# Replacements in an antibody Fv against a Nocardia monooxygenase

The target was a Nocardia protein annotated as an antibiotic biosynthesis monooxygenase, possibly just one domain of it. Its site combined several helices with an adjoining strand.

Target sequence: MTNLVVVARVSATPADADELERRLRLLSDASKTEPGCLEYEVFRSSEHPERFVSIEKYTDADAFAAHRETEHFHSIGLAQVIPMLATRDIQVYPADSRLG

Starting Fv: VH: QVQLVQSGAEVKKPGASVKVSCKASGYTISLNDAHWVRQAPGQGLEWMGTISPVLGTANYAQKFQGRVSMTRDTSTSTVYMELSSLRYEDTAVYYCARIRGPVLGEPETDIFLGLPYWGQGTLVTVSS VL: QSVLTQPASVSGSPGQSITISCTGTSSDVGGYYVVSWYQQHPGKAPKLMIYENKKRASGVSSRFSGSKSGNTASLTISGLQAEDEADYYCFSYISFRTYVFGGGTKLTVL

Predicted structure:
Amino acid sequence: MTNLVVVARVSATPADADELERRLRLLSDASKTEPGCLEYEVFRSSEHPERFVSIEKYTDADAFAAHRETEHFHSIGLAQVIPMLATRDIQVYPADSRLG
Amino acid sequence: QVQLVQSGAEVKKPGASVKVSCKASGYTISLNDAHWVRQAPGQGLEWMGTISPVLGTANYAQKFQGRVSMTRDTSTSTVYMELSSLRYEDTAVYYCARIRGPVLGEPETDIFLGLPYWGQGTLVTVSS
Amino acid sequence: QSVLTQPASVSGSPGQSITISCTGTSSDVGGYYVVSWYQQHPGKAPKLMIYENKKRASGVSSRFSGSKSGNTASLTISGLQAEDEADYYCFSYISFRTYVFGGGTKLTVL
């Protein structure tokens, strides 16, 4: 079994940046309750305050699939975060490619 | 490139069951929900349900609760839809469709709330 | 009855613009959920045209655009061409892992 690392880079318009942060915190707090979610941290760019990155770690591919089926992923992630994004770029890596 | 290939047309009698398969190729670890959609002759598209091919968990449209079962076989990258107690009104083309999740290793634009990939459709005819 | 209401048909002449509506409720189209649009020619599988209200799928002409306001999503096709004659469906997430299609709209190009 290989842990998965997810790097999600997202942005909103500057006017929406504080609201995006609030919604990302809600999603992060809920996601941390998942038994297969090992890490979930959200960072806000100091130089570009409308840009955020979440760095997430899951026990395996099944845990990442389970994350996407949770009520909070649907009610917060799909319903509240994704519709307000100006940009998003989600990358998934096996953890062994990150041991450097 | 993703391809969805469905099993061939079927003719069934009322009261029987039908099981339609949908095999995906070109997918990697990022496979996400598969959807089943049907279309009766001259009618619109009707969503039947969704299944996670990784977890095997399914959610069905209320209309089909109790008659539909969606399953998968991870070793062959295949999802199935079985509809039981068939009636004449179940005559339709049955489609599988899939979202596009993030691809392992390289960035790609995801489509979580849209269905970019469709199978060719499977005609199921219910007649006595 | 369909949760998402579309006109049964619309028509236009080559070169004109037309708009197809998809009306839902504040708990689906009018909420935070997004709408996608599909084109279907006779005998063919549906083709994704627009996702997330306004994003065009790969290979879709810029003549197709989508929008959402209040409880209504709209698909606009500019510069109508004969090949645009098809059925069009909206599709929306409405609750946890639950989705619905609109009833469909037949577009005729006169």

Every structure and binding outcome here was computed, not measured. Numbering runs sequentially along each chain, without an antibody numbering scheme. Each round was compared with the working design, the best so far, and only improvements were carried forward.

## Round 1: heavy-chain L to I at position 104, light-chain Y to R at position 99

This pair was predicted to diminish binding. Heavy-chain L104 had rested on the target's strand at V92, Y93 and P94, while light-chain Y99 only grazed target H74. The variant could not be placed reliably, and neither replacement could be singled out.

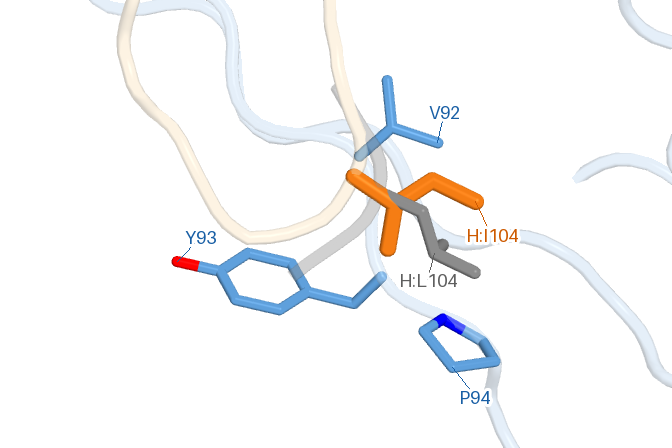
Heavy-chain L to I at position 104 beside target V92, Y93 and P94, with the old side chain gray, the new orange and target residues blue. Here and below, any dashes link polar atoms that lie close in one sampled model; the description keeps to bonds found in a majority of the models.

## Round 2: heavy-chain P to V at position 102 and V to I at position 103

The variant was modelled to bind worse. P102, in CDR-H3, had lain against target R68, I90 and V92, with V103 just brushing V92. No dependable pose emerged; losing proline's rigidity may have loosened the loop.

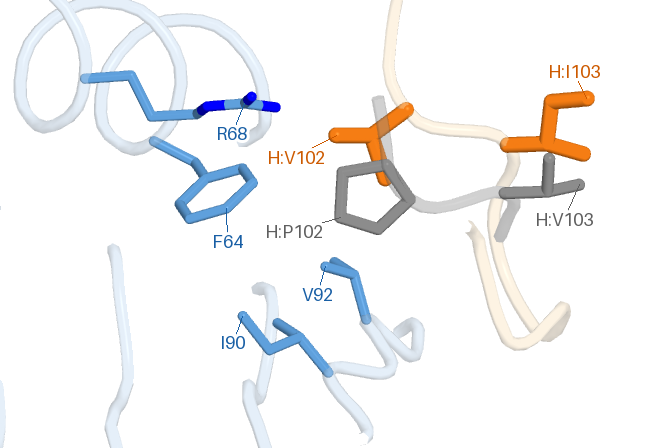
Heavy-chain P to V at position 102 and V to I at position 103, with target F64, R68, I90 and V92.

## Round 3: light-chain Y to R at position 93 and R to L at position 97

Carrying both, the Fv was expected to be a far weaker binder. Y93 had packed against and hydrogen-bonded to target H74, and R97 had formed a salt bridge with target E69. Two CDR-L3 contacts were disturbed at once, and the new pose was uncertain.

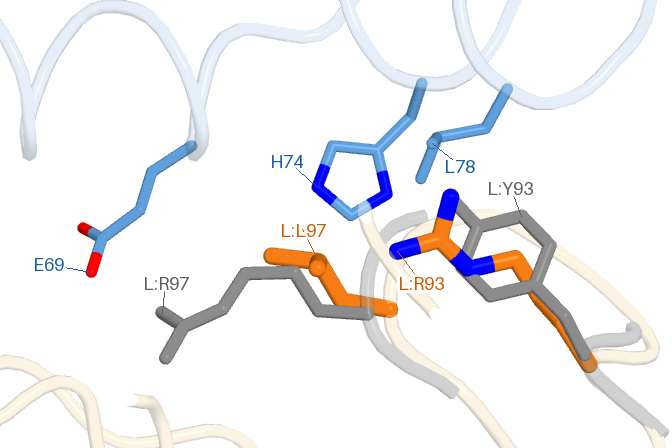
Light-chain Y to R at position 93 and R to L at position 97, laid onto the earlier pose with target E69, H74 and L78.

## Round 4: light-chain Y to H at position 93

The computed call was weakened binding. The complex was too uncertain to read, but histidine's shorter reach suggested that it could not reproduce tyrosine's contacts with target H74.

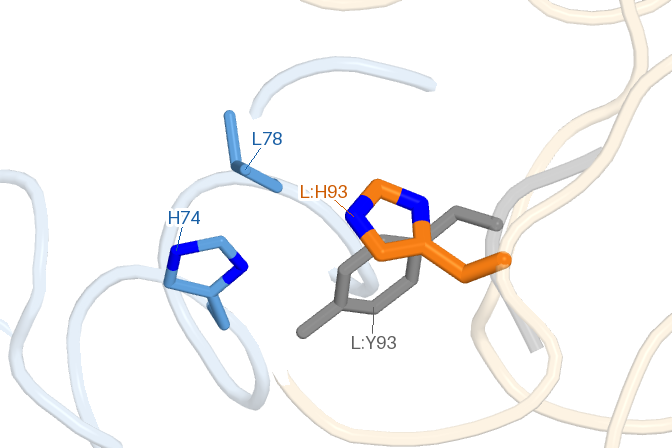
Light-chain Y to H at position 93 near target H74 and L78.

## Round 5: heavy-chain S to N at position 52

This replacement left predicted binding about unchanged. Asparagine, also a small polar donor, kept serine's hydrogen bond and packing with target E69 in CDR-H2. Heavy-chain I29 lost touch with target A61 at no evident cost.

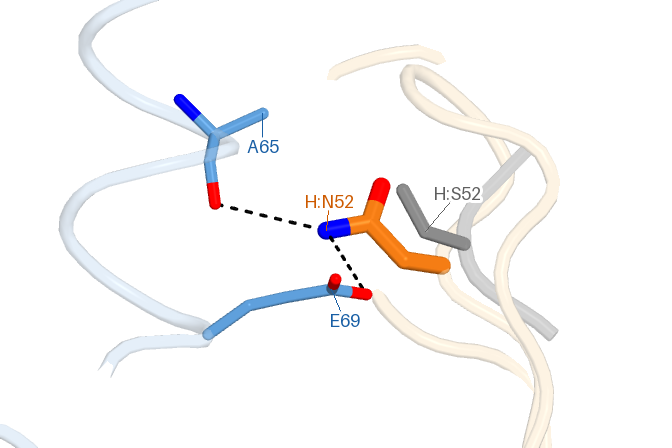
Heavy-chain S to N at position 52 near target A65 and E69.

## Round 6: heavy-chain P to R at position 102, light-chain R to H at position 97

The variant was predicted to bind far worse, and it had no trustworthy pose. A long cation where proline had met target R68, I90 and V92 plausibly fitted badly, but the light-chain salt bridge to target E69 was compromised too.

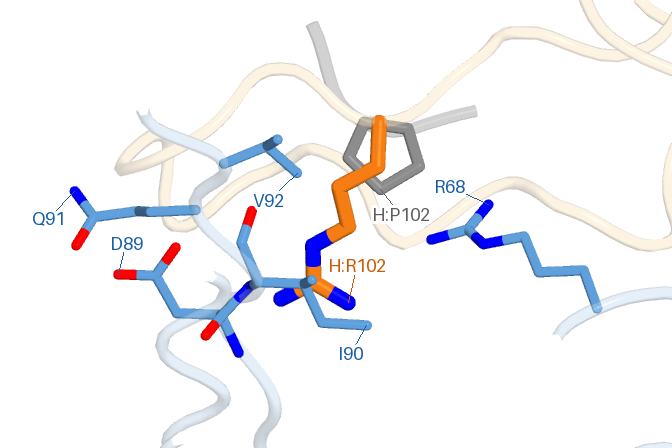
Heavy-chain P to R at position 102, laid onto the earlier pose with target R68, I90 and V92.

## Round 7: heavy-chain S to T at position 52 and L to F at position 113

With these, the Fv was computed to be a weaker binder. S52 had contacted target E69, and L113 target L78. Added bulk at either spot could have been responsible; the unreliable pose left this open.

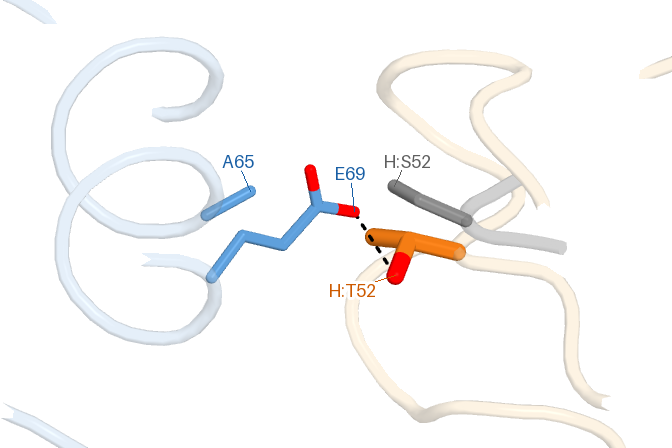
Heavy-chain S to T at position 52 near target A65 and E69.

## Round 8: heavy-chain L to V at position 104

Predicted binding came out about the same. The shorter valine held on to target P94 but gave up V92 and Y93, so leucine's full reach seemed dispensable.

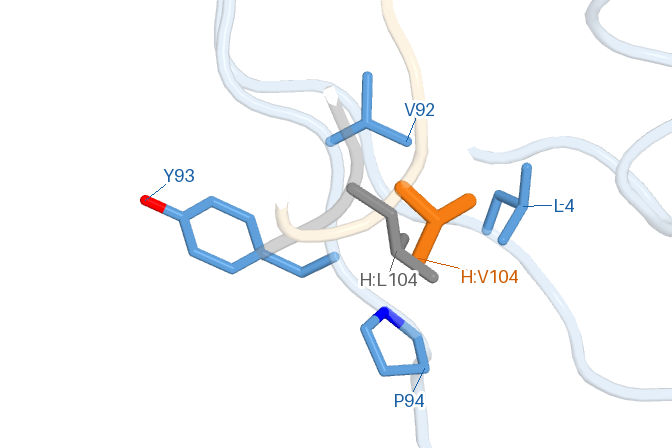
Heavy-chain L to V at position 104 with target L4, V92, Y93 and P94.

## Round 9: heavy-chain F to D at position 112

This replacement reduced modelled binding. The phenyl ring had nestled against target R68, I82 and I90. No clear pose remained, presumably because a small carboxylate could not cover that largely greasy patch, even with an arginine nearby.

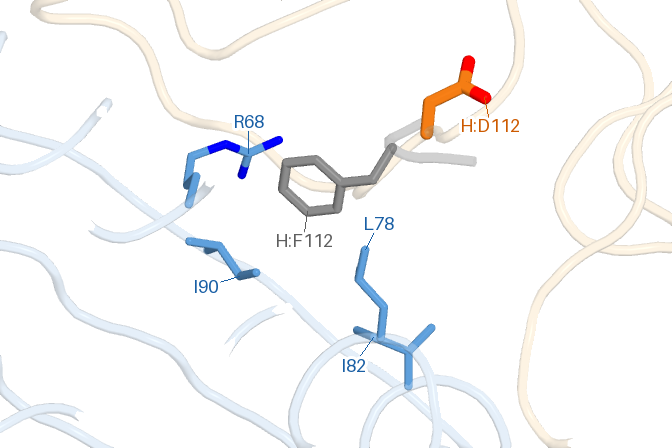
Heavy-chain F to D at position 112 with target R68, L78, I82 and I90.

## Round 10: heavy-chain S to G at position 52

The glycine variant was predicted to bind better and became the working design. Serine's hydrogen bond to target E69 disappeared, but heavy-chain V54 and L55 each gained a backbone hydrogen bond to that glutamate. Removing the side chain probably let the loop itself cradle E69. This apparently outweighed losing V54's contact with target A65 and the salt bridge from light-chain R97 to E69.

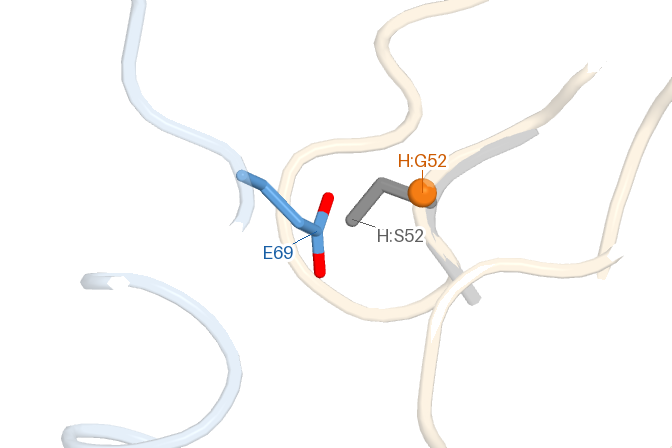
Heavy-chain S to G at position 52 beside target E69, with the old binder laid onto the new pose.

## Round 11: heavy-chain L to H at position 31 and L to I at position 104

Together these were expected to give a stronger binder, and both were kept. In CDR-H1, L31 had only skimmed target A65 and R68. Histidine packed against A65, hydrogen-bonded to target D62 and made a backbone hydrogen bond with R68, so a polar ring appeared to suit this spot.

At position 104, contacts shifted from target V92 and Y93 to L4 and V92. Heavy-chain G56 added a backbone hydrogen bond to E69, and V54 regained A65. The credit could not be divided, though isoleucine, also present in round 1, was evidently acceptable in this setting.

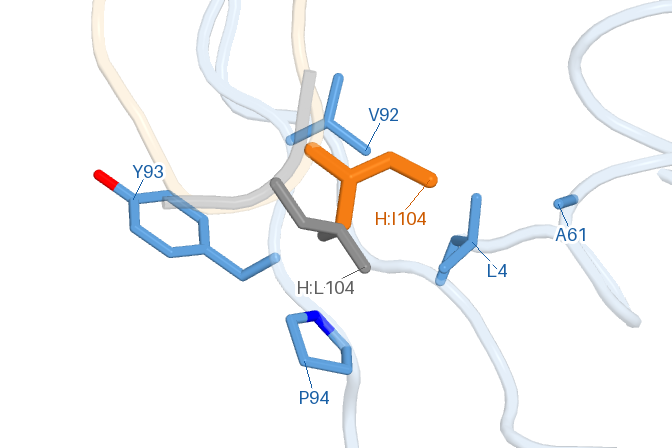
Heavy-chain L to I at position 104 with target L4, V92, Y93 and P94.

## Round 12: heavy-chain P to A at position 102

The computed call was greatly weakened binding. Proline had by now been touching target F64, I90 and V92; alanine reached only V92. Backbone hydrogen bonds also vanished between heavy-chain G105 and target V92, H31 and R68, and G56 and E69. Proline therefore seemed both to fill a hydrophobic hollow and to brace the loop, consistent with rounds 2 and 6.

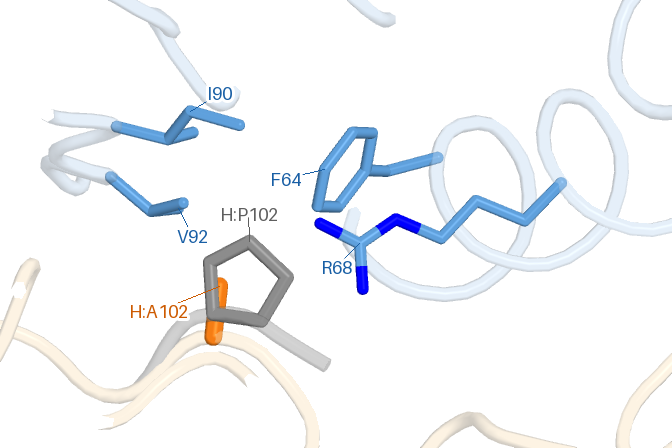
Heavy-chain P to A at position 102 with target F64, R68, I90 and V92.

## Round 13: light-chain Y to F at position 32

This made no appreciable difference to predicted binding. Phenylalanine still leaned on target R23 but lost tyrosine's hydrogen bond to it and the contact with target P83. Heavy-chain P102 traded target V92 for R68, and V54 left D62. The hydroxyl appeared to contribute little.

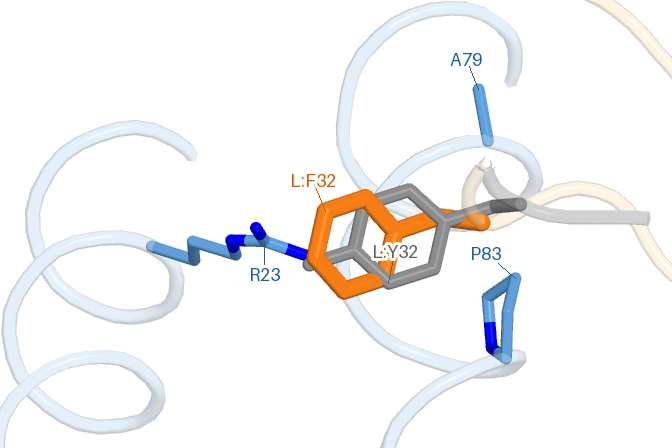
Light-chain Y to F at position 32 with target R23, A79 and P83.

## Round 14: heavy-chain F to R at position 112, light-chain F to L at position 96

The variant was modelled to bind far worse and could not be positioned with confidence. F112 had sat among target R68, F73, L78, I82 and I90, while F96 touched target E71. Charge in that pocket was a plausible culprit, as in round 9, but the light-chain replacement may have contributed.

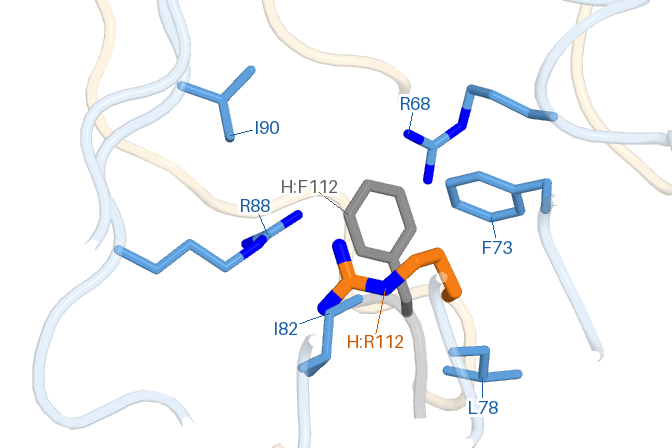
Heavy-chain F to R at position 112 with target R68, F73, L78, I82 and I90.

## Round 15: heavy-chain L to D at position 55, light-chain Y to W at position 32

Carrying these, the Fv was predicted to be a much weaker binder. L55 had covered target A66 and E69 and bonded to E69 through its backbone; aspartate instead set one negative charge beside another. Tryptophan exchanged target R23 and P83 for A79.

Hydrogen bonds from heavy-chain G56 to E69 and light-chain R97 to target H74 were lost, despite some new packing elsewhere. Repulsion was a likely cause, though it was not isolated.

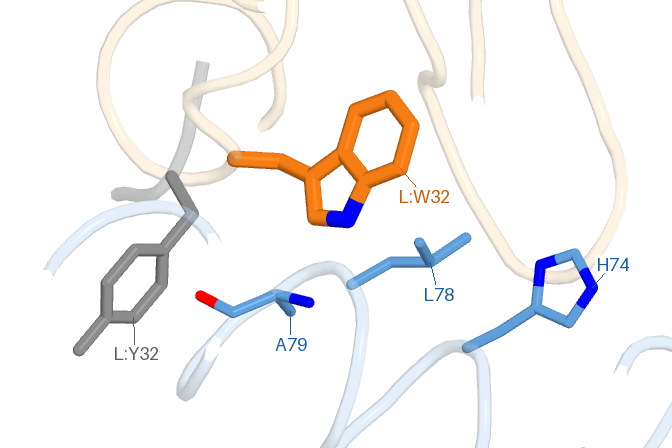
Light-chain Y to W at position 32 near target H74, L78 and A79, with the old binder laid onto the new pose.

## Round 16: light-chain G to R at position 31

Predicted binding improved, and the replacement was kept. Glycine in CDR-L1 had made no consistent contact, whereas arginine's long side chain reached target D16 to form a salt bridge.

Heavy-chain P107 gained target Q91, and V54 moved from A65 to A66. The new charge pair apparently outweighed heavy-chain E108 nearing like-charged target D89, F112 leaving I82, and H31 losing its bond to R68.

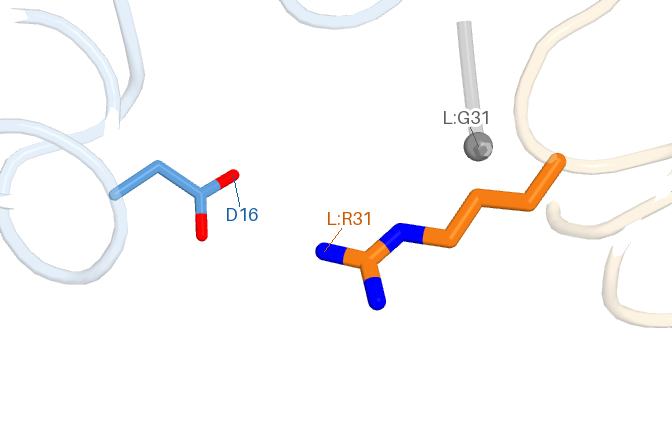
Light-chain G to R at position 31 beside target D16, with the old binder laid onto the new pose.

## The resulting design

The best design carried heavy-chain L to H at position 31, S to G at position 52 and L to I at position 104, plus light-chain G to R at position 31. It was predicted to bind far better than the start, with a confidently modelled interface.

Final Fv: VH: QVQLVQSGAEVKKPGASVKVSCKASGYTISHNDAHWVRQAPGQGLEWMGTIGPVLGTANYAQKFQGRVSMTRDTSTSTVYMELSSLRYEDTAVYYCARIRGPVIGEPETDIFLGLPYWGQGTLVTVSS VL: QSVLTQPASVSGSPGQSITISCTGTSSDVGRYYVVSWYQQHPGKAPKLMIYENKKRASGVSSRFSGSKSGNTASLTISGLQAEDEADYYCFSYISFRTYVFGGGTKLTVL

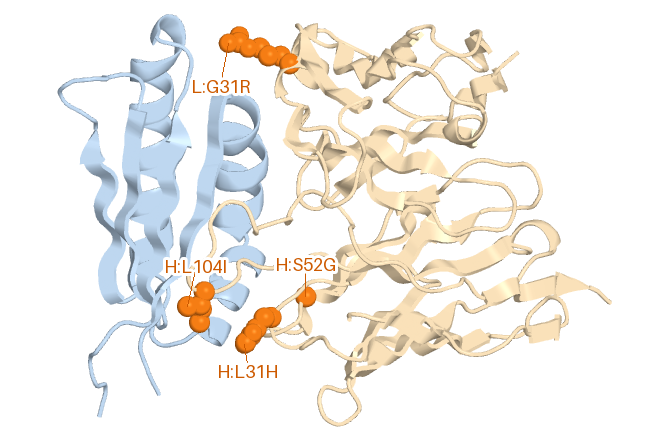
The whole final complex, with the target pale blue, the binder pale orange and side chains differing from the start as orange spheres.

## What this target wants

The predictions favored a hydrophobic CDR-H3: proline at heavy-chain 102 against target F64, I90 and V92, phenylalanine at 112 against R68, F73 and L78, and a branched aliphatic residue at 104 along the strand. Heavy-chain D110 and light-chain E52 paired with target R88, although neither was varied.

Around target E69, they favored glycine at heavy-chain 52, with the backbone of 54 to 56 supplying hydrogen bonds. They also favored tyrosine at light-chain 93 against target H74, arginine at light-chain 31 facing D16 and, less certainly, histidine at heavy-chain 31 facing D62.

They argued against replacing heavy-chain P102, putting charge at heavy-chain 112 or shortening light-chain Y93, and, more tentatively, against an acidic side chain beside target E69.